The starting design is a 78-residue minibinder with a helix and a β-sheet, and it rests that sheet against its target, a CheW-like domain-containing protein from an Oceanospirillaceae bacterium.

Target: MSASEDDTVLLDYLSSLLLVPEAAPVPVLQPCLKVMLGHQALLLPLSELGGMQAVCGPLTKTSSNQWCLDPYSPLELFDLRAVLGLEACDYTDANWQGHRLKLKSGQQSVLVDQIIGPQKSSAGQVWHQFNGLGYTLVSA

Starting binder: SEEKIIRKLTKIVKRNIKKLQGKEAKILDVSFDEENQRYEFTYEVDGKIDKAYVVLDGKIAYLYIHQQIISEPFDPNQ

The predicted pose of the binder on its target:
Amino acid sequence: MSASEDDTVLLDYLSSLLLVPEAAPVPVLQPCLKVMLGHQALLLPLSELGGMQAVCGPLTKTSSNQWCLDPYSPLELFDLRAVLGLEACDYTDANWQGHRLKLKSGQQSVLVDQIIGPQKSSAGQVWHQFNGLGYTLVSA
Amino acid sequence: SEEKIIRKLTKIVKRNIKKLQGKEAKILDVSFDEENQRYEFTYEVDGKIDKAYVVLDGKIAYLYIHQQIISEPFDPNQ
């Protein structure tokens, strides 16, 4: 058996082991929330979200470099934009408006620009996971 | 049946709109979006028209109403 560079590229391309018959099945038709980060749309599993809050800029940072919505409640944020290689968002812009999405599994949140709405996922989508949050990239 | 599901969801949606907005909603239209696999409700409160969405998964209904996400038990076979 030879694993070629094409096999590695194919696995990276699919990222979910979709061409391996014994790969763990990707959940299909699971309930998700469609959101925007800049021009990129994502689906996030609804079962992994604990709550949401509308937020607007300007945000400030603590001395420990954490974003603040409230002087007494700094965000434990993971930066999904950085994970995806997207342009950084200027949260200090007073015109920025978005949403804080709390993760059910912990104290962390993610900030998104827009919530499009709930929907089910579809077959053939490639799912990723970071810090306990599943996500997939979709067309807007 | 689909008609029974829509009637039950309509009651749930109206109840949650009243909780969120403090007023009775008039449901103007209900449809199922096959592409997104969600129910779409067009409703009116105080002359303003808005939309609510419902996604069913097993025995849970996930609602998106008035920029809020609500989950409720919902058995489509009851």

The binder's N36 and L56 hydrogen-bond through their backbones to the target's K120, and its R38 bonds to the backbone of the target's P118. Binder residues Q37, Y53, V55 and Y64 lie along the same target strand, between I115 and K120. Nearby, the binder's D57, Y62 and I69 cover a nonpolar patch formed by the target's P31, L33, L46 and M52. All structures and effects here come from comparing computed models, and none is measured. Each round edits the reference, meaning the best design so far.

What does Q67M, in a binder loop, do in the first round? Predicted affinity is essentially unchanged. The glutamine only grazes the target's M52, whereas the methionine rests against the target's H99. This new contact brings no evident benefit, and the starting design remains the reference.

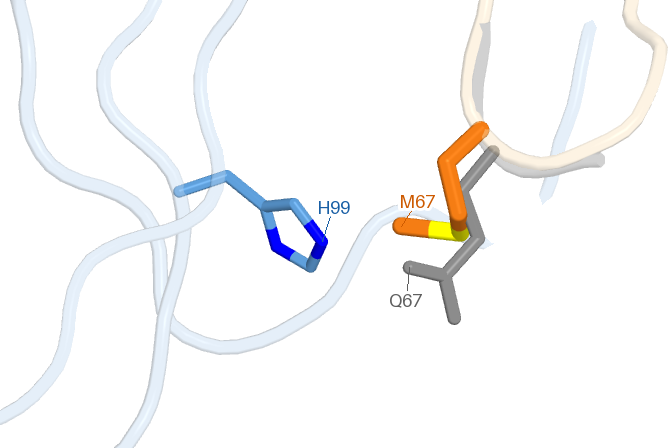
Q67M is shown near the target's H99, with the old side chain gray, the new one orange and target residues blue. Here and below, any dashes link polar atoms that lie close in one sampled model; only those that persist from model to model count as bonds in the text.

How does the design respond to E24D/V55L/I69L? Predicted affinity falls, and the model can no longer place the binder reliably. Loop residue E24 has no lasting target contact, but V55, on strand 3, is nestled among the target's P31, P118, Q119 and K120. A longer leucine might crowd that spot, although this round cannot separate the edits. None is kept.

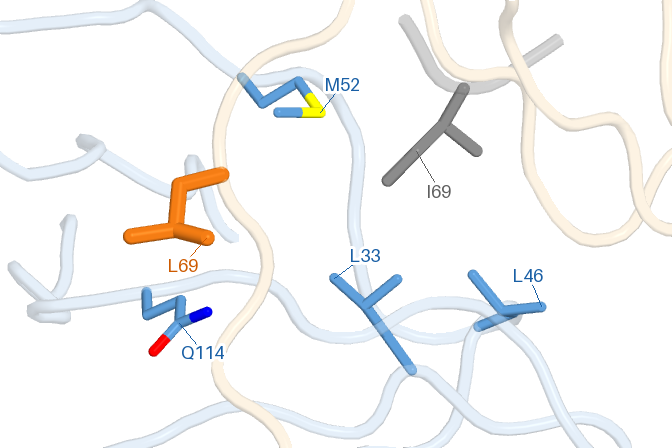
I69L is shown with the target's L33, L46, M52 and Q114, with the variant overlaid on the earlier pose.

What happens with I69L alone, on strand 5? The modelled interface improves. Isoleucine touches the target's L33, L46 and M52, while leucine touches only L46 and M52. Leucine branches farther from the backbone, so the gain may reflect a better fit to these nonpolar side chains. The previous loss therefore seems to involve E24D, V55L or both. I69L enters the reference, in which the binder's Y64 also reaches the target's M52 and G117.

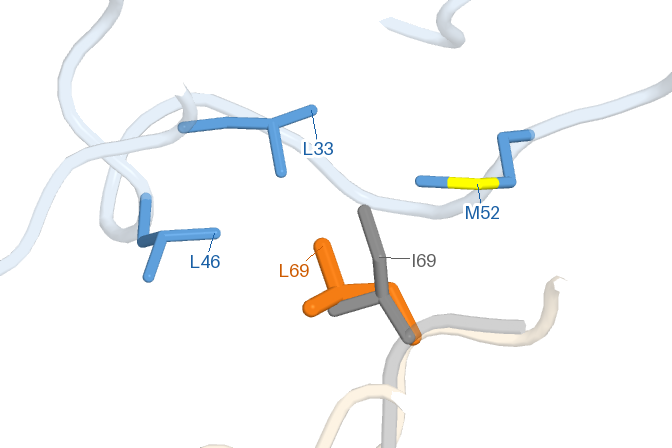
I69L is shown beside the target's L33, L46 and M52.

Where does L56E/Y62I/L69G lead? Predicted affinity decreases sharply, and no dependable binding arrangement emerges. Glycine removes the side chain that covers the target's L46 and M52, and isoleucine replaces the strand 4 ring lying against P31 and L46. L56 bonds to the target's K120 through its backbone, which glutamate could in principle also do. Lost nonpolar contact is a plausible cause, and the reference stands.

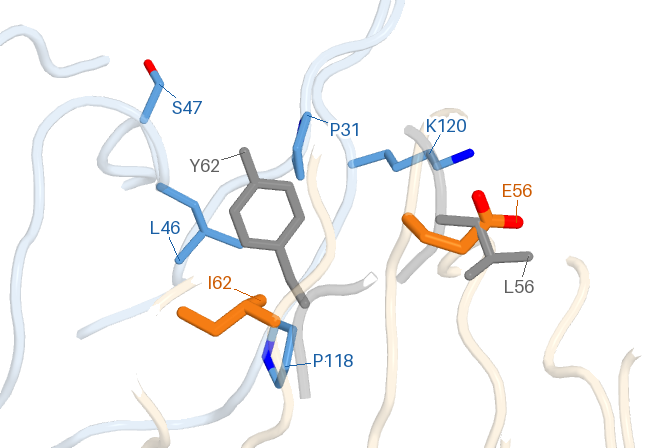
Y62I and L56E are shown with the target's P31, L46, S47, P118 and K120.

What is the effect of R38S/V55A/L69I? The modelled interface deteriorates badly, leaving the binder's position uncertain. Serine is probably too short to replace the hydrogen bond from R38, on strand 2, to the target's P118 backbone. Alanine offers less surface than valine to P118, Q119 and K120. The starting design docks with isoleucine at 69, so that reversal alone is unlikely to explain so large a loss. The set is discarded.

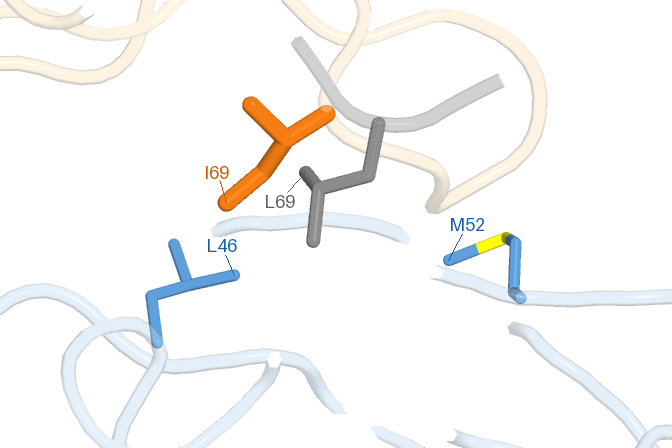
L69I is shown by the target's L46 and M52, with the variant superimposed on the earlier pose.

How does N36Q/V55M/Y64L fare? Predicted affinity falls steeply, with no trustworthy placement of the binder. All of these positions face the target's I115–K120 strand. In the reference, loop residue N36 leans on Q119 and pairs backbone to backbone with K120, while Y64, on strand 4, spans M52, I115, G117 and P118. Longer side chains at 36 and 55, or the missing ring at 64, could each upset that fit. The reference is retained.

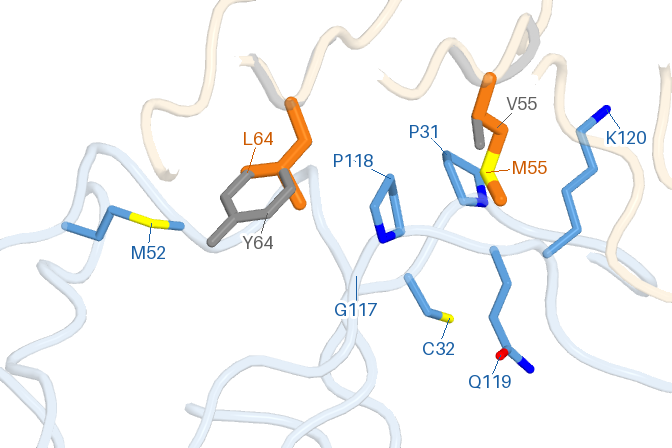
V55M and Y64L are overlaid on the earlier pose, near the target's P31, M52 and G117–K120.

What follows from D57N, on strand 3? Predicted affinity decreases greatly, and the model loses its settled view of the complex. The aspartate sits against the target's P31, a contact that does not explain why the similarly sized asparagine does so poorly. The negative charge may matter, perhaps by attracting the target's nearby K120, though no salt bridge is seen. D57 stays.

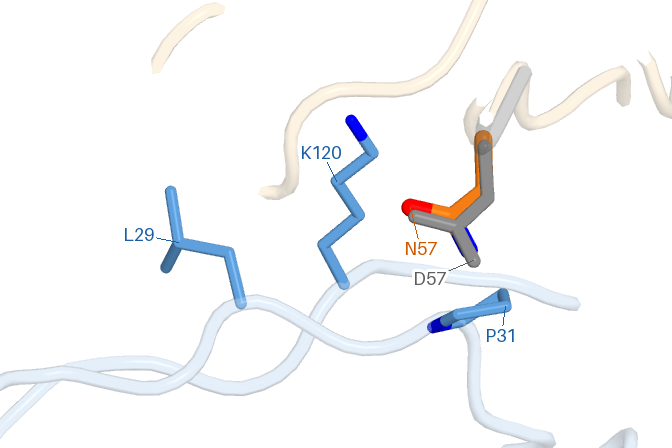
D57N is shown with the target's L29, P31 and K120.

What comes of R38Y/V55D/Y62W? The modelled interface deteriorates severely, and the docking becomes unreliable. Tyrosine may be unable to mimic arginine's bond to the target's P118 backbone. Aspartate puts a charge where valine lies against P118, and tryptophan brings a bulkier ring to P31 and L46. Any of these could contribute, and none is carried forward.

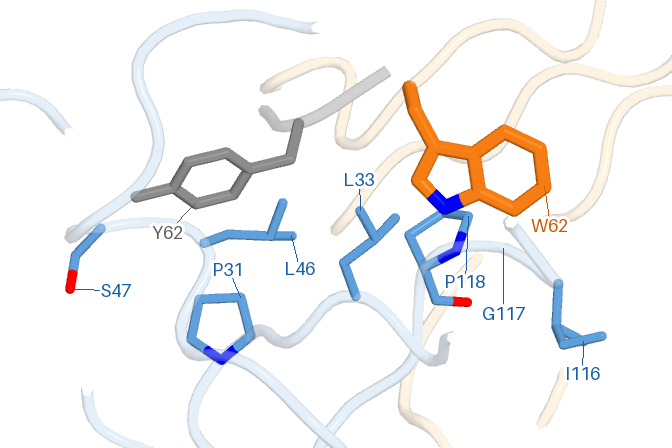
Y62W is laid onto the earlier pose, with target residues including P31, L33, L46 and P118.

What does L69F do by itself? Predicted affinity falls, though the binder still docks. Phenylalanine touches the same target residues as leucine, L46 and M52, so the difference presumably lies in how well it fits. Together with the isoleucine result, this suggests that shape matters here and that added nonpolar bulk is not enough. Leucine is kept.

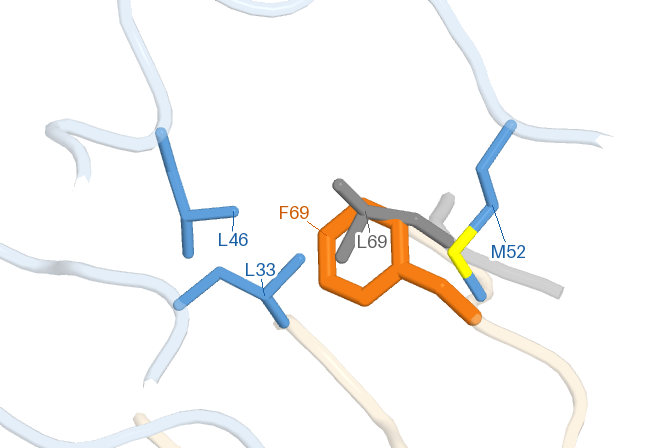
L69F is shown beside the target's L33, L46 and M52.

How does the design take R38L/Y62A/Y64M? There is a large decrease in predicted affinity, and the model cannot say where the binder sits. Leucine has no side-chain donor for the target's P118 backbone. The other edits remove the rings that cover P31 and L46 on one side and M52, I115, G117 and P118 on the other. Their shares of the loss are unknown, and the reference holds.

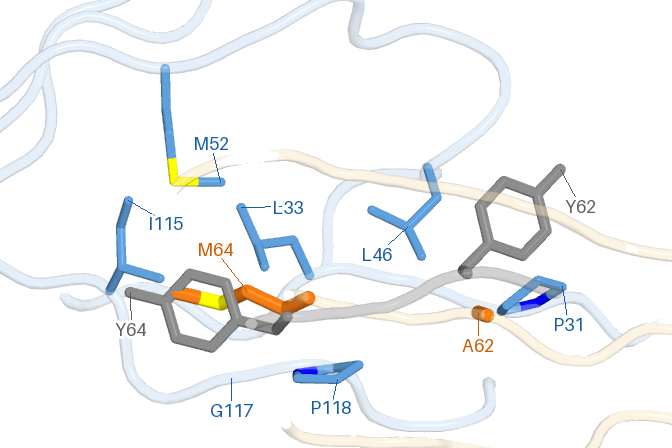
Y64M and Y62A are shown with target residues including P31, L46, M52, I115 and P118.

And Y62M/Y64A/L69F? The modelled interface deteriorates drastically, with no convincing bound arrangement. L69F alone causes a smaller loss and preserves docking, so replacing the tyrosines probably adds to the damage. A flexible methionine and a small alanine may not reproduce their broad contact with the target's P31, L46 and P118. These edits are dropped.

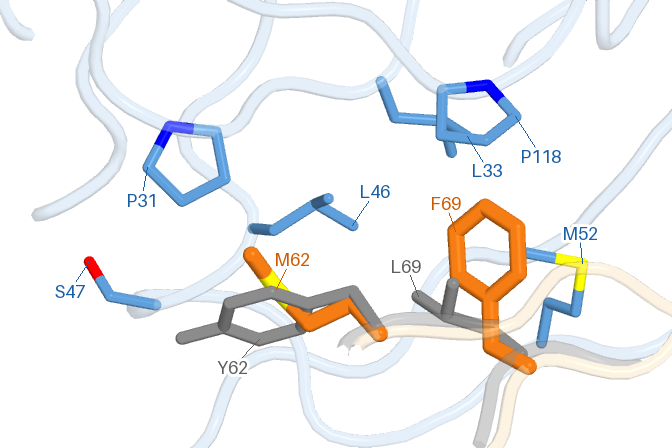
L69F and Y62M are superimposed on the earlier pose, near the target's P31, L33, L46 and M52.

What results from Q21K/L63I/S71E? Predicted affinity rises. Position 21 in the helix and position 63 on strand 4 make no persistent target contact before or after. On strand 5, S71 makes none either, but the longer, negatively charged E71 forms a salt bridge with the target's K104. That bridge is the most visible explanation, although S71E is not tested alone. All three edits join the reference.

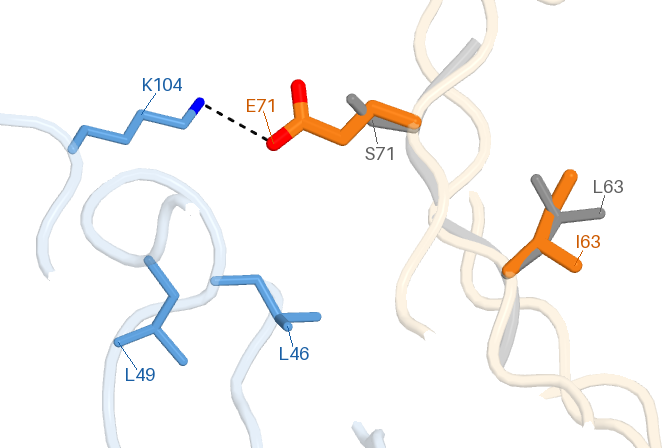
S71E and L63I are shown with the target's L46, L49 and K104.

What about K4R/L9A/K59N? Predicted affinity increases. Positions 4 and 9 lie in the binder's helix and 59 in a loop, and neither the old nor the new residues touch the target consistently. The contacts do not explain the gain, which may be an indirect effect on the binder's fold. This variant becomes the reference.

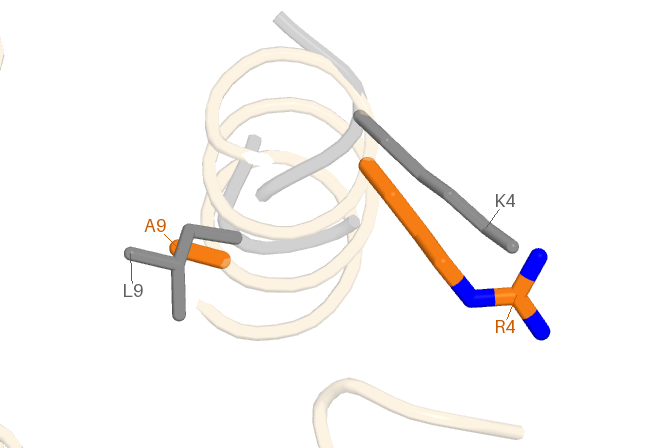
K4R and L9A are shown, with no target residue close enough to draw.

How does K19E/E40D/H66P compare? Predicted affinity holds about level. These positions, in the helix, strand 2 and a loop respectively, have no regular target contact in either form. Elsewhere, the binder's R38, Y64 and Q67 gain contact with the target's P118, G117 and H99, respectively, without a clear benefit. The reference is unchanged.

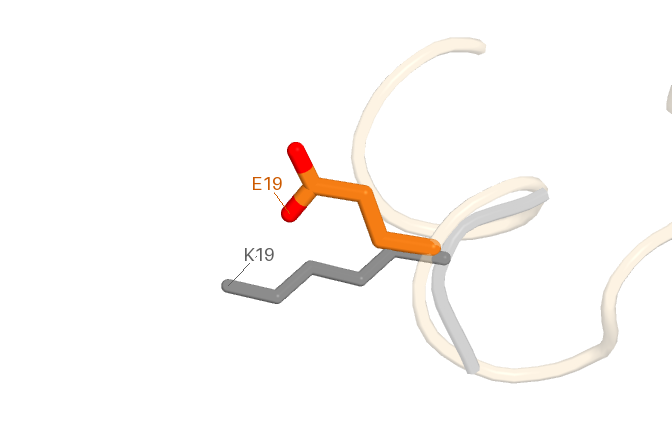
K19E is shown, with no target residue near enough to appear.

What does H66P do on its own? The modelled interface is neither clearly better nor worse. The proline makes no steady target contact, but it may reshape the loop, since the neighbouring Q67 again meets the target's H99. As with Q67M, reaching H99 makes little difference, and the edit is not adopted.

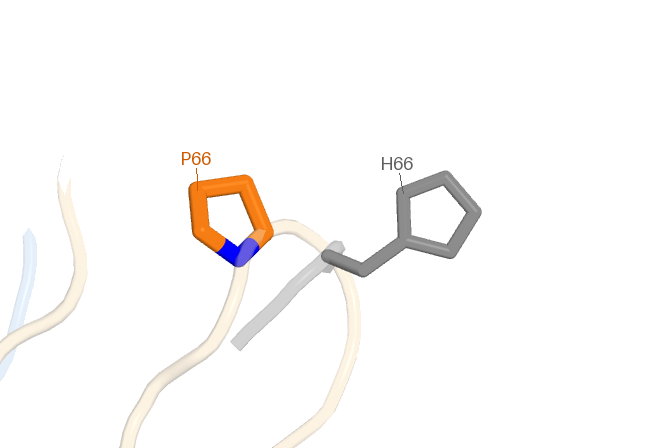
H66P is shown, with no target residue within drawing range.

What is the outcome of D57L/Y64F/E71Q? Predicted affinity falls a long way, and the binder's placement becomes doubtful. Glutamine cannot form the salt bridge with the target's K104, and phenylalanine keeps the ring that faces M52, I115 and P118 but lacks the hydroxyl. Leucine removes the charge beside P31, as D57N does, which makes position 57 a suspect without isolating it. The reference stays.

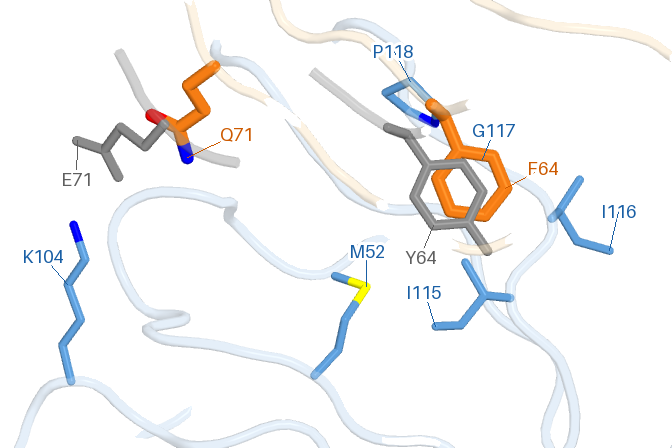
Y64F and E71Q are shown with the target's M52, K104 and I115–P118.

The best design overall carries K4R/L9A/Q21K/K59N/L63I/I69L/S71E. Its predicted affinity is far above that of the starting design, and its interface is modelled with confidence.

Final binder: SEERIIRKATKIVKRNIKKLKGKEAKILDVSFDEENQRYEFTYEVDGKIDKAYVVLDGNIAYIYIHQQLIEEPFDPNQ

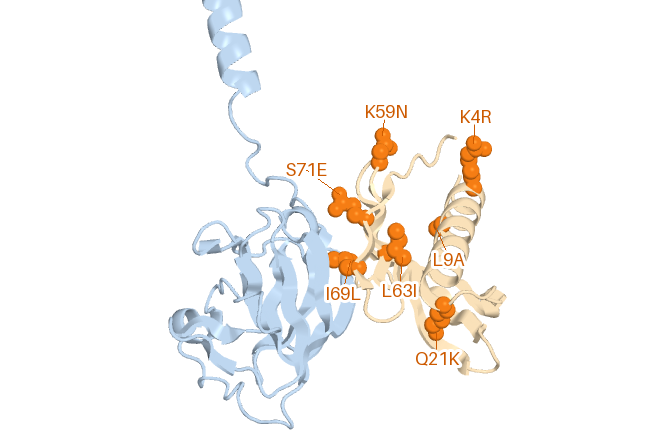
The final complex is shown with the target pale blue, the binder pale orange and the side chains that differ from the start as orange spheres.

For this target, the predictions favor a binder sheet that follows the I115–K120 strand and covers the neighbouring nonpolar patch. The binder's N36 and L56 supply backbone hydrogen bonds to the target's K120, with Q37 and Y53 alongside the strand. Single edits give the firmest preferences: leucine over isoleucine or phenylalanine at binder position 69, against the target's L46 and M52, and aspartate over asparagine at 57, beside P31.

Combined edits point less certainly to an arginine at 38 to bond with the target's P118 backbone, a compact valine at 55, tyrosines at 62 and 64 to cover P31, L46, M52 and P118, and a glutamate at 71 to pair with K104. The models argue against neutralizing D57, enlarging L69 to an aromatic ring or replacing several of these central side chains at once, and they show no clear reward for reaching the target's H99.